# Mutating a nanobody against a sea anemone fibroblast growth factor

The starting design was a 126-residue nanobody modelled on a fibroblast growth factor from Actiniaria. Structures and effects on binding were all computed, not measured.

Target: MISLPTSVDLFGKMASITPNPSRRTILICSNGFYLRVNDDAIDGVTDIQDENIVLEMHSVAIGEIVLFGEKSMKYIAMDNDGNLITTSSLVHTCVFKEKHLTTGYNTYESKANAGWYLGLTIKGTPKRGPKTSPGQNAVSFLTGDAP

Starting nanobody: QVQLVESGGGLVQAGGSLRLSCAASGRISRSLYMGWFRQAQGKEREFVATISWSSGTTYYTNSVKGRFTISRDDATNTVYLQMNSLKPEDTAIYYCAAFNYLDYEGRLILMPPQYWGQGTQVTVSS

Structure prediction before any mutation:
Amino acid sequence: MISLPTSVDLFGKMASITPNPSRRTILICSNGFYLRVNDDAIDGVTDIQDENIVLEMHSVAIGEIVLFGEKSMKYIAMDNDGNLITTSSLVHTCVFKEKHLTTGYNTYESKANAGWYLGLTIKGTPKRGPKTSPGQNAVSFLTGDAP
Amino acid sequence: QVQLVESGGGLVQAGGSLRLSCAASGRISRSLYMGWFRQAQGKEREFVATISWSSGTTYYTNSVKGRFTISRDDATNTVYLQMNSLKPEDTAIYYCAAFNYLDYEGRLILMPPQYWGQGTQVTVSS
């Protein structure tokens, strides 16, 4: 266990440093694709042995998470235009709101872009946020244990 | 990719000094903290000191305050730990580490360190 520092005066603000729980997982889109995080792109693949489908899901608040590609060492973010991008920097656009549906699937709504969701098209390409809505198969994911 | 390489460890008598260096290769995000952890035989790895890459703000564990100083050289992507007034209790393997963090709703959230060096042994004899 690594003890994390606590601080009072980070940029003149009271700061609390909290250990962040994490989970190794894969995300399985209802479209049949595993979510893949490459160095420069996000897409979907059908090969469960692809090393870039292994993600670390880190909680940053109740019901809010970030997704980190374990091999690529990249976070998923959604930019202001609704494009899914990779980034090595952990920024607020990396935060998604996780909702558990009664169907057993989860959705991941961009915290920075309300109403836009993490999604894959039926071709396994990243779906642009403005084209997403709750209820679509494209934005519905199961979580699985990473191999 | 970021690789961290430590140097400067060794054997020193109590009361002596050592300076550890950690050179980072690859691109360093401005959101990272860099710092030092140590692990004594049979104990858990513990935080020692960290410095914010963007602000230069430093933090220290209580047992080293006033004796250890962390600093950085932006030109060489190198972080230093100056260790003075060393005690036998400081004997450990010292690891350089780098963290992502998120300033989120008035809180600083540190991720577990994503990058670690291989460690350098510091031994302080009585």

Residues are numbered sequentially along each chain, not by an antibody scheme. The nanobody sat on the target through CDR3. Its N100, L102, I109 and M111 covered a largely hydrophobic surface formed by target H58, V60, Y75, L90 and V91. Binder Y104 hydrogen-bonded to target E64 and K111, and binder E105 made a salt bridge with K111 despite lying near the like-charged E64. Binder Q114 and Y115 rested on target M73, with Q114 also reaching F68.

Each step mutated the incumbent, the best design so far.

## CDR3 beside target F68, Y75 and L90

The predicted affinity conferred by P113I with Q114W trailed that of the incumbent. Binder P113 had made no steady contact, while Q114 had lain against target F68 and M73. The variant found no reliable pose, perhaps because the loop lost proline's rigidity or could not fit tryptophan.

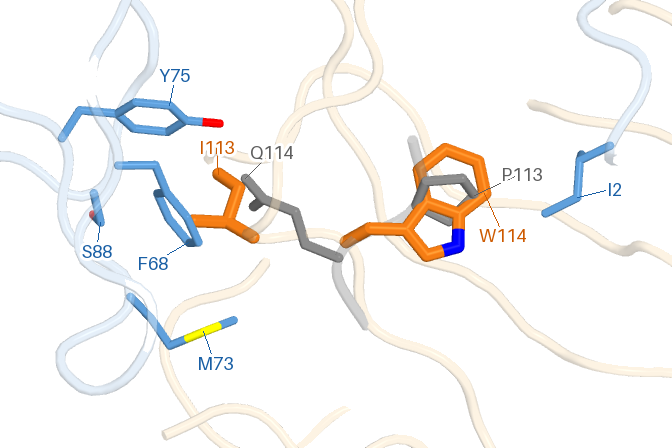
Q114W and P113I overlaid on the earlier pose near target F68 and M73, with old side chains gray, new ones orange and target residues blue. The close-ups each come from a single predicted structure, whose polar contacts are dashed; the description keeps to bonds found in a majority of the models.

For N100H, the computed change in binding was negligible. Histidine kept asparagine's packing on target Y75 and L90 and, in a shifted pose, added hydrogen bonds to Y75 and the S88 backbone. The extra bonds brought no evident benefit.

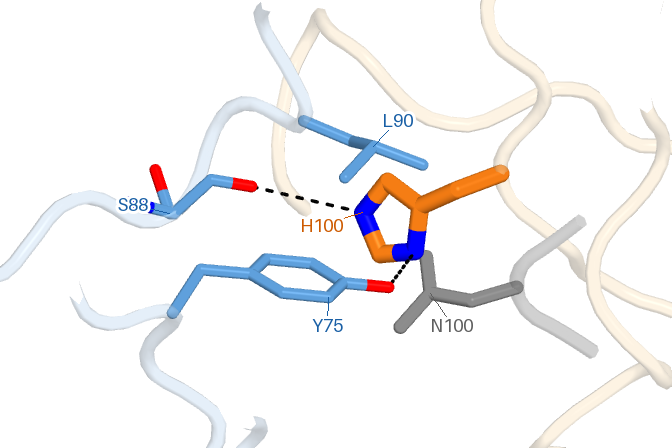
N100H beside target Y75, S88 and L90.

Next came N100Q, which was predicted to improve binding and became the incumbent. Glutamine gave up the packing on target Y75, stayed against L90, and hydrogen-bonded to the backbone of S88 and L90. Its additional methylene probably let the amide reach that loop.

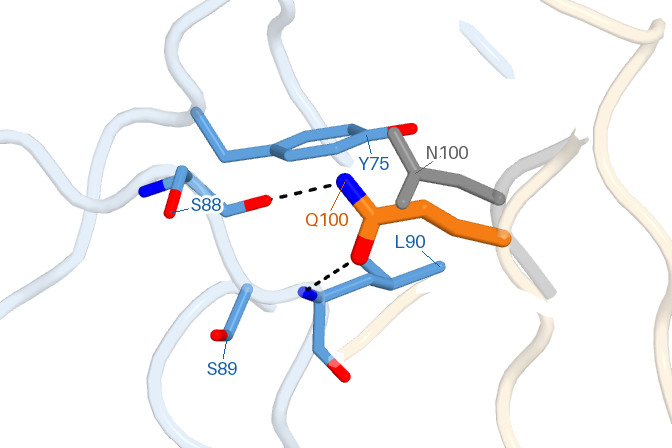
N100Q beside target Y75, S88, S89 and L90.

The mutant with T58A, L110G, Q114H and Y115H looked far weaker in the model. Binder position 58, in CDR2, made no steady contact either way. H114 gained a hydrogen bond to target E56 and H115 packed on M73, but G110 lost leucine's contact with target I17. The pose moved, and binder D103 and Y104 let go of target H92. Glycine may have loosened the loop, though it was not tested alone.

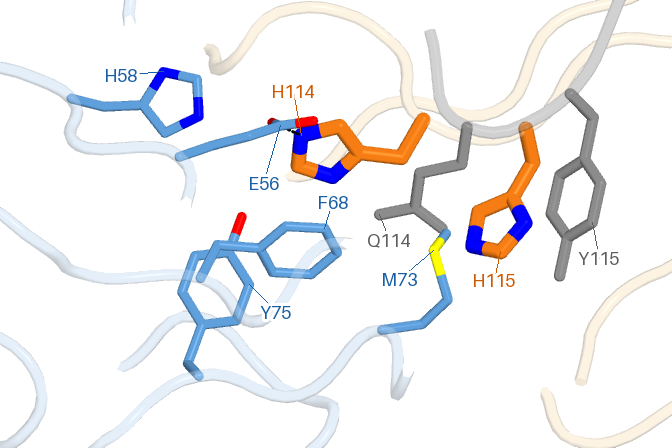
Q114H and Y115H near target E56, F68 and M73.

## The middle of CDR3 and its surroundings

Of the incumbent and the variant carrying S29Y, Y59W, Y104A and M111E, the better predicted binder was the incumbent, by far. No dependable pose emerged. Binder S29 (CDR1) and Y59 (CDR2) had lacked steady contacts, so the likelier causes lay in CDR3. Alanine removed a ring that packed on target V60, H92 and V95 and a hydroxyl that bonded to E64 and K111. Glutamate put a charge where methionine had met target H58 and L90.

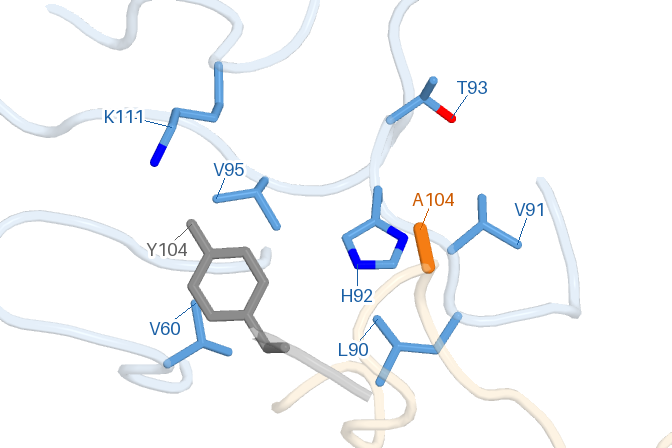
Y104A overlaid on the earlier pose near target V60, H92, V95 and K111.

The computed outcome of Y101K with M111L was a large loss of binding, with no trustworthy pose. Binder Y101 had only grazed target L90. Lysine may have been unwelcome beside that hydrophobic residue, or branched leucine may have fitted between target H58 and L90 less well than flexible methionine.

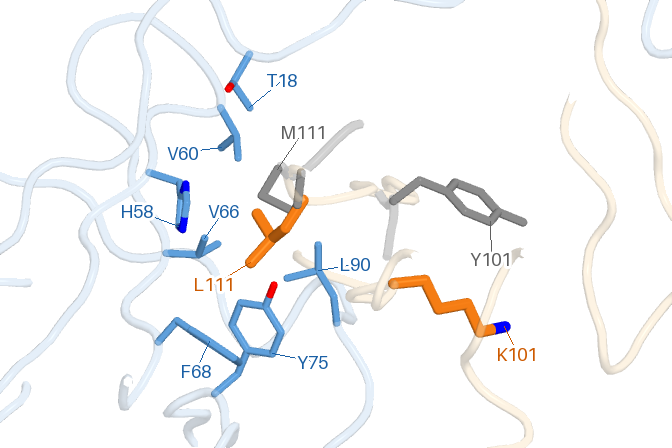
M111L and Y101K overlaid on the earlier pose near target H58 and L90.

The predicted affinity conferred by L102V, Y104H, I109F and L110M fell far below the incumbent's, and the pose became uncertain. Valine shortened a side chain that had touched target L90, V91 and H92, and histidine lacked tyrosine's reach. The other two mutations reshaped residues beside target V60 and I17, so no single cause stood out.

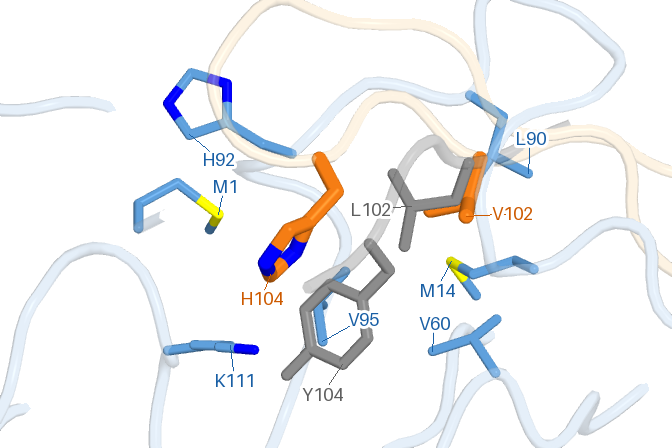
Y104H and L102V near target V60, L90, H92 and V95.

For S55G with R107G, the modelled change in binding was essentially nil. Binder position 55, in CDR2, stayed out of contact. R107's hydrogen bond to the target V60 backbone disappeared, and G107 just brushed target P5 in a shifted pose, suggesting that the bond was dispensable.

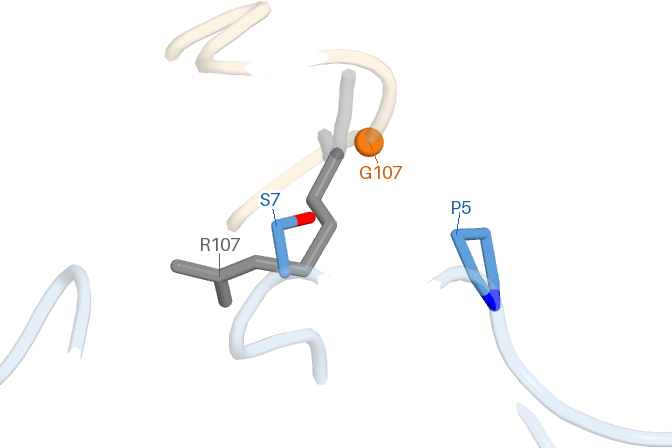
R107G near target P5 and S7, with the old binder overlaid on the new pose.

Next came Y101G, which was predicted to leave binding about the same. Glycine, like tyrosine, only skimmed target L90, while a pose shift brought binder framework residue F37 onto target I17. The ring at 101 apparently contributed little.

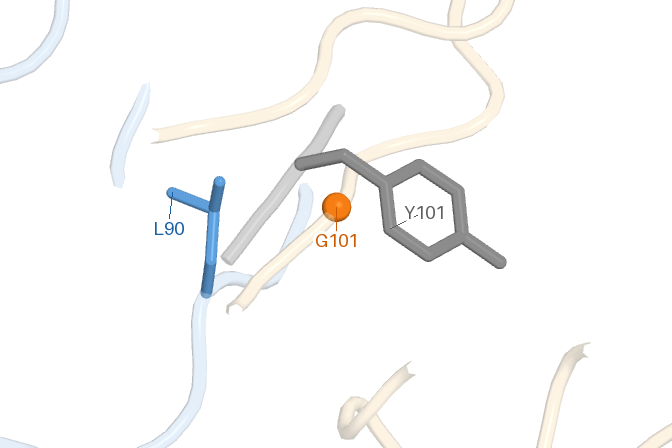
Y101G beside target L90.

The mutant with T58E and L108Y looked much weaker in the model and could not be placed reliably. Neither original binder residue had held a steady contact, so lost contacts did not explain the result.

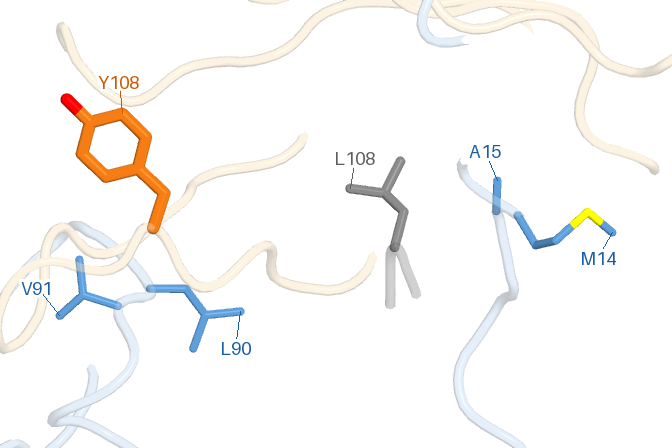
L108Y overlaid on the earlier pose near target M14 and A15.

Of the incumbent and the variant with Y59L and Y104K, the incumbent was by far the better predicted binder. No convincing pose remained. Binder Y59 had been out of contact, whereas lysine at 104 replaced an aromatic ring on target V60, H92 and V95 with a charge near K111. Every replacement of Y104 had now accompanied a large loss, although always alongside other mutations.

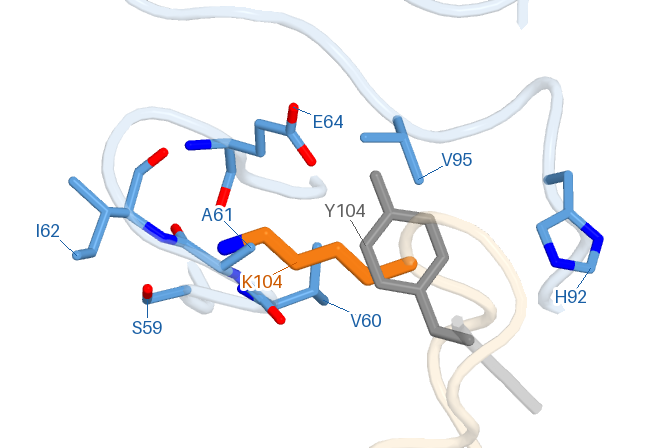
Y104K overlaid on the earlier pose near target V60, E64, H92 and V95.

## The target's M14 strand and E56 patch

The predicted outcome of R107S with L108Y was a loss of binding. Binder Y108 packed on target K13 and M14, but S107 lost the bond to the V60 backbone. As the pose shifted, binder D103 and Y104 parted from target H92. Since R107 had seemed dispensable, the bulky tyrosine was the likelier cause.

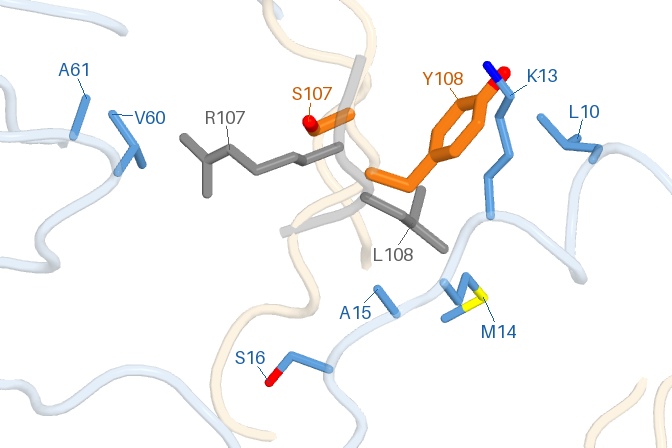
L108Y and R107S near target K13, M14 and V60.

The computed affinity conferred by L110I with Q114R exceeded that of the incumbent, and both mutations were carried forward. Arginine kept the packing on target F68 and M73 and added a salt bridge to E56, a plausible fit for a long chain with a charged tip. I110 left target I17 and only grazed N20, while the shifted pose let binder Q100 hydrogen-bond to target Y75. The salt bridge was the obvious gain, but its effect was not isolated.

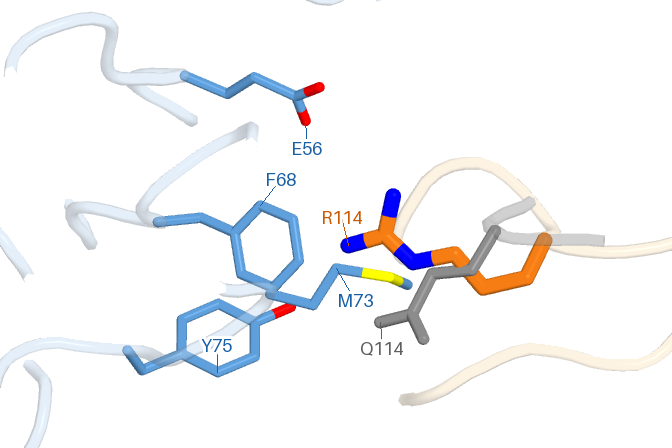
Q114R beside target E56, F68 and M73.

For Q100F, G106I, R107V and R114K together, the predicted change in binding was a decrease. Binder K114 preserved the salt bridge, V107 packed on target M14, and the shifted backbone at 106 and 108 bonded to the M14 strand. F100 packed on target F68, Y75 and L90 but could not hydrogen-bond to Y75 or S88, which may have outweighed those gains.

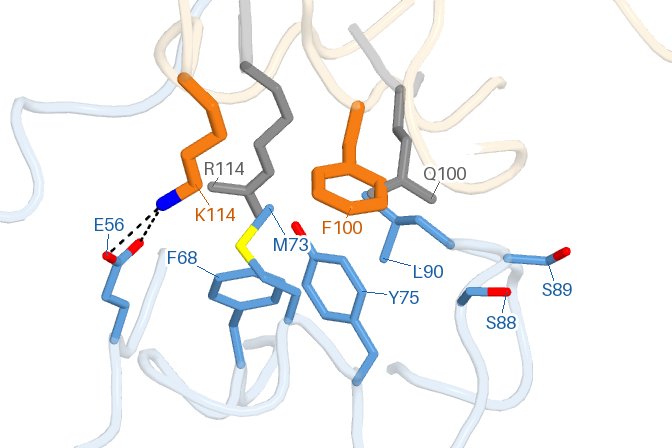
Q100F and R114K near target E56, F68, Y75, S88 and L90.

Next came S29D with L108I, which was predicted to worsen binding. Binder D29 hydrogen-bonded to target S89, while I108 lost leucine's faint contacts with target V8 and S16. The pose moved, bringing binder F99 onto target M14 and Y115 onto M73. These contacts did not readily explain the decline.

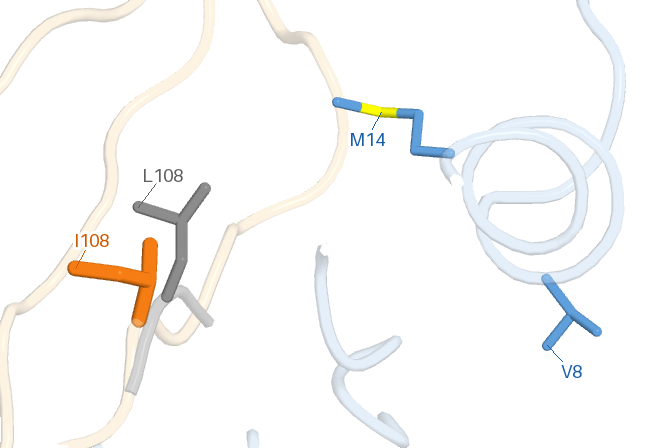
L108I near target V8 and M14.

The mutant with Y59D, D103G, M111W and R114P looked far weaker in the model, with no credible pose. Binder Y59 had by then been packing on target L10, which D103 also grazed. Proline removed the salt bridge to target E56, and tryptophan may have crowded H58 and L90.

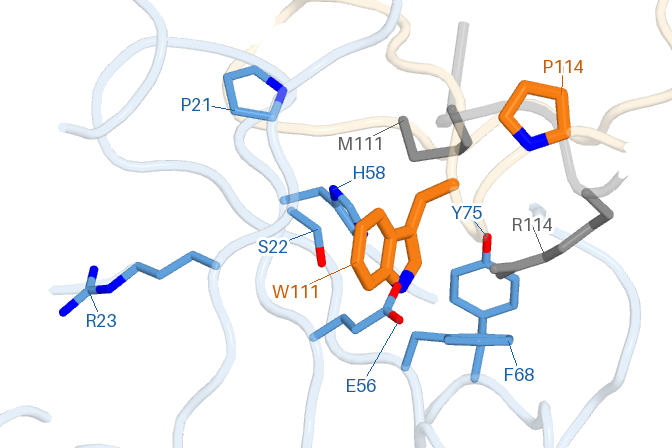
M111W and R114P overlaid on the earlier pose near target E56, H58 and F68.

Of the incumbent and the variant with S29D, Q100H, Y101V and L108I, the better predicted binder was the variant, which took its place. Binder H100 kept glutamine's contacts, while D29 and V101 only brushed target S88 and L90, respectively. In the new pose, I108 packed on target L10, K13 and A15 and made backbone hydrogen bonds with M14 and S16. Binder I110 extended the pairing to S16 and T18, though Y104 left target V60.

Isoleucine favors extended backbone, which may have helped this strand form. Yet S29D with L108I had fared worse without Q100H and Y101V, so the gain depended on adding one or both of those.

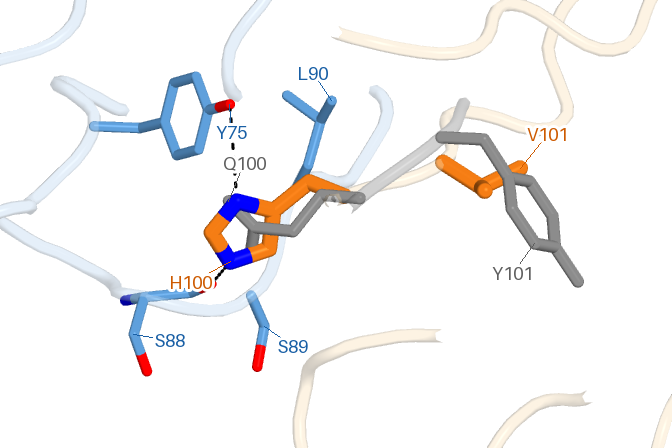
Q100H and Y101V near target Y75, S88 and L90.

## The assembled interface

That design was the best overall, with a confidently modelled interface and far better predicted binding than the start. It carried S29D, N100H, Y101V, L108I, L110I and Q114R.

Final nanobody: QVQLVESGGGLVQAGGSLRLSCAASGRIDRSLYMGWFRQAQGKEREFVATISWSSGTTYYTNSVKGRFTISRDDATNTVYLQMNSLKPEDTAIYYCAAFHVLDYEGRIIIMPPRYWGQGTQVTVSS

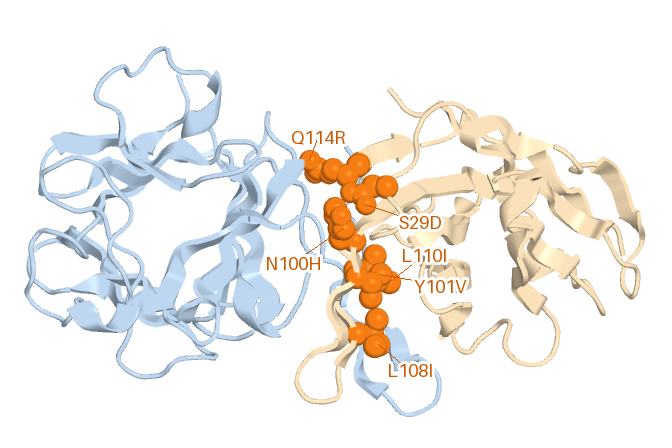
The final complex, with the target pale blue, the binder pale orange and side chains that differ from the start as orange spheres.

The predictions favored a CDR3 that paired its backbone with target M14 to T18, using isoleucines at binder 108 and 110. They favored hydrophobic L102, I109 and M111 over target H58, V60, L90 and V91, and tyrosine at 104 against target E64, H92 and V95. Binder position 100 suited a hydrogen-bonding side chain, glutamine or histidine depending on context, near target Y75 and S88. Position 114 suited a long positive one that could cross target F68 and M73 to reach E56.

Binder positions 55, 101 and 107 tolerated glycine. The predictions argued against replacing Y104 or M111, or using phenylalanine at 100, tyrosine at 108 or glycine at 110, although each of those warnings came from combined mutations.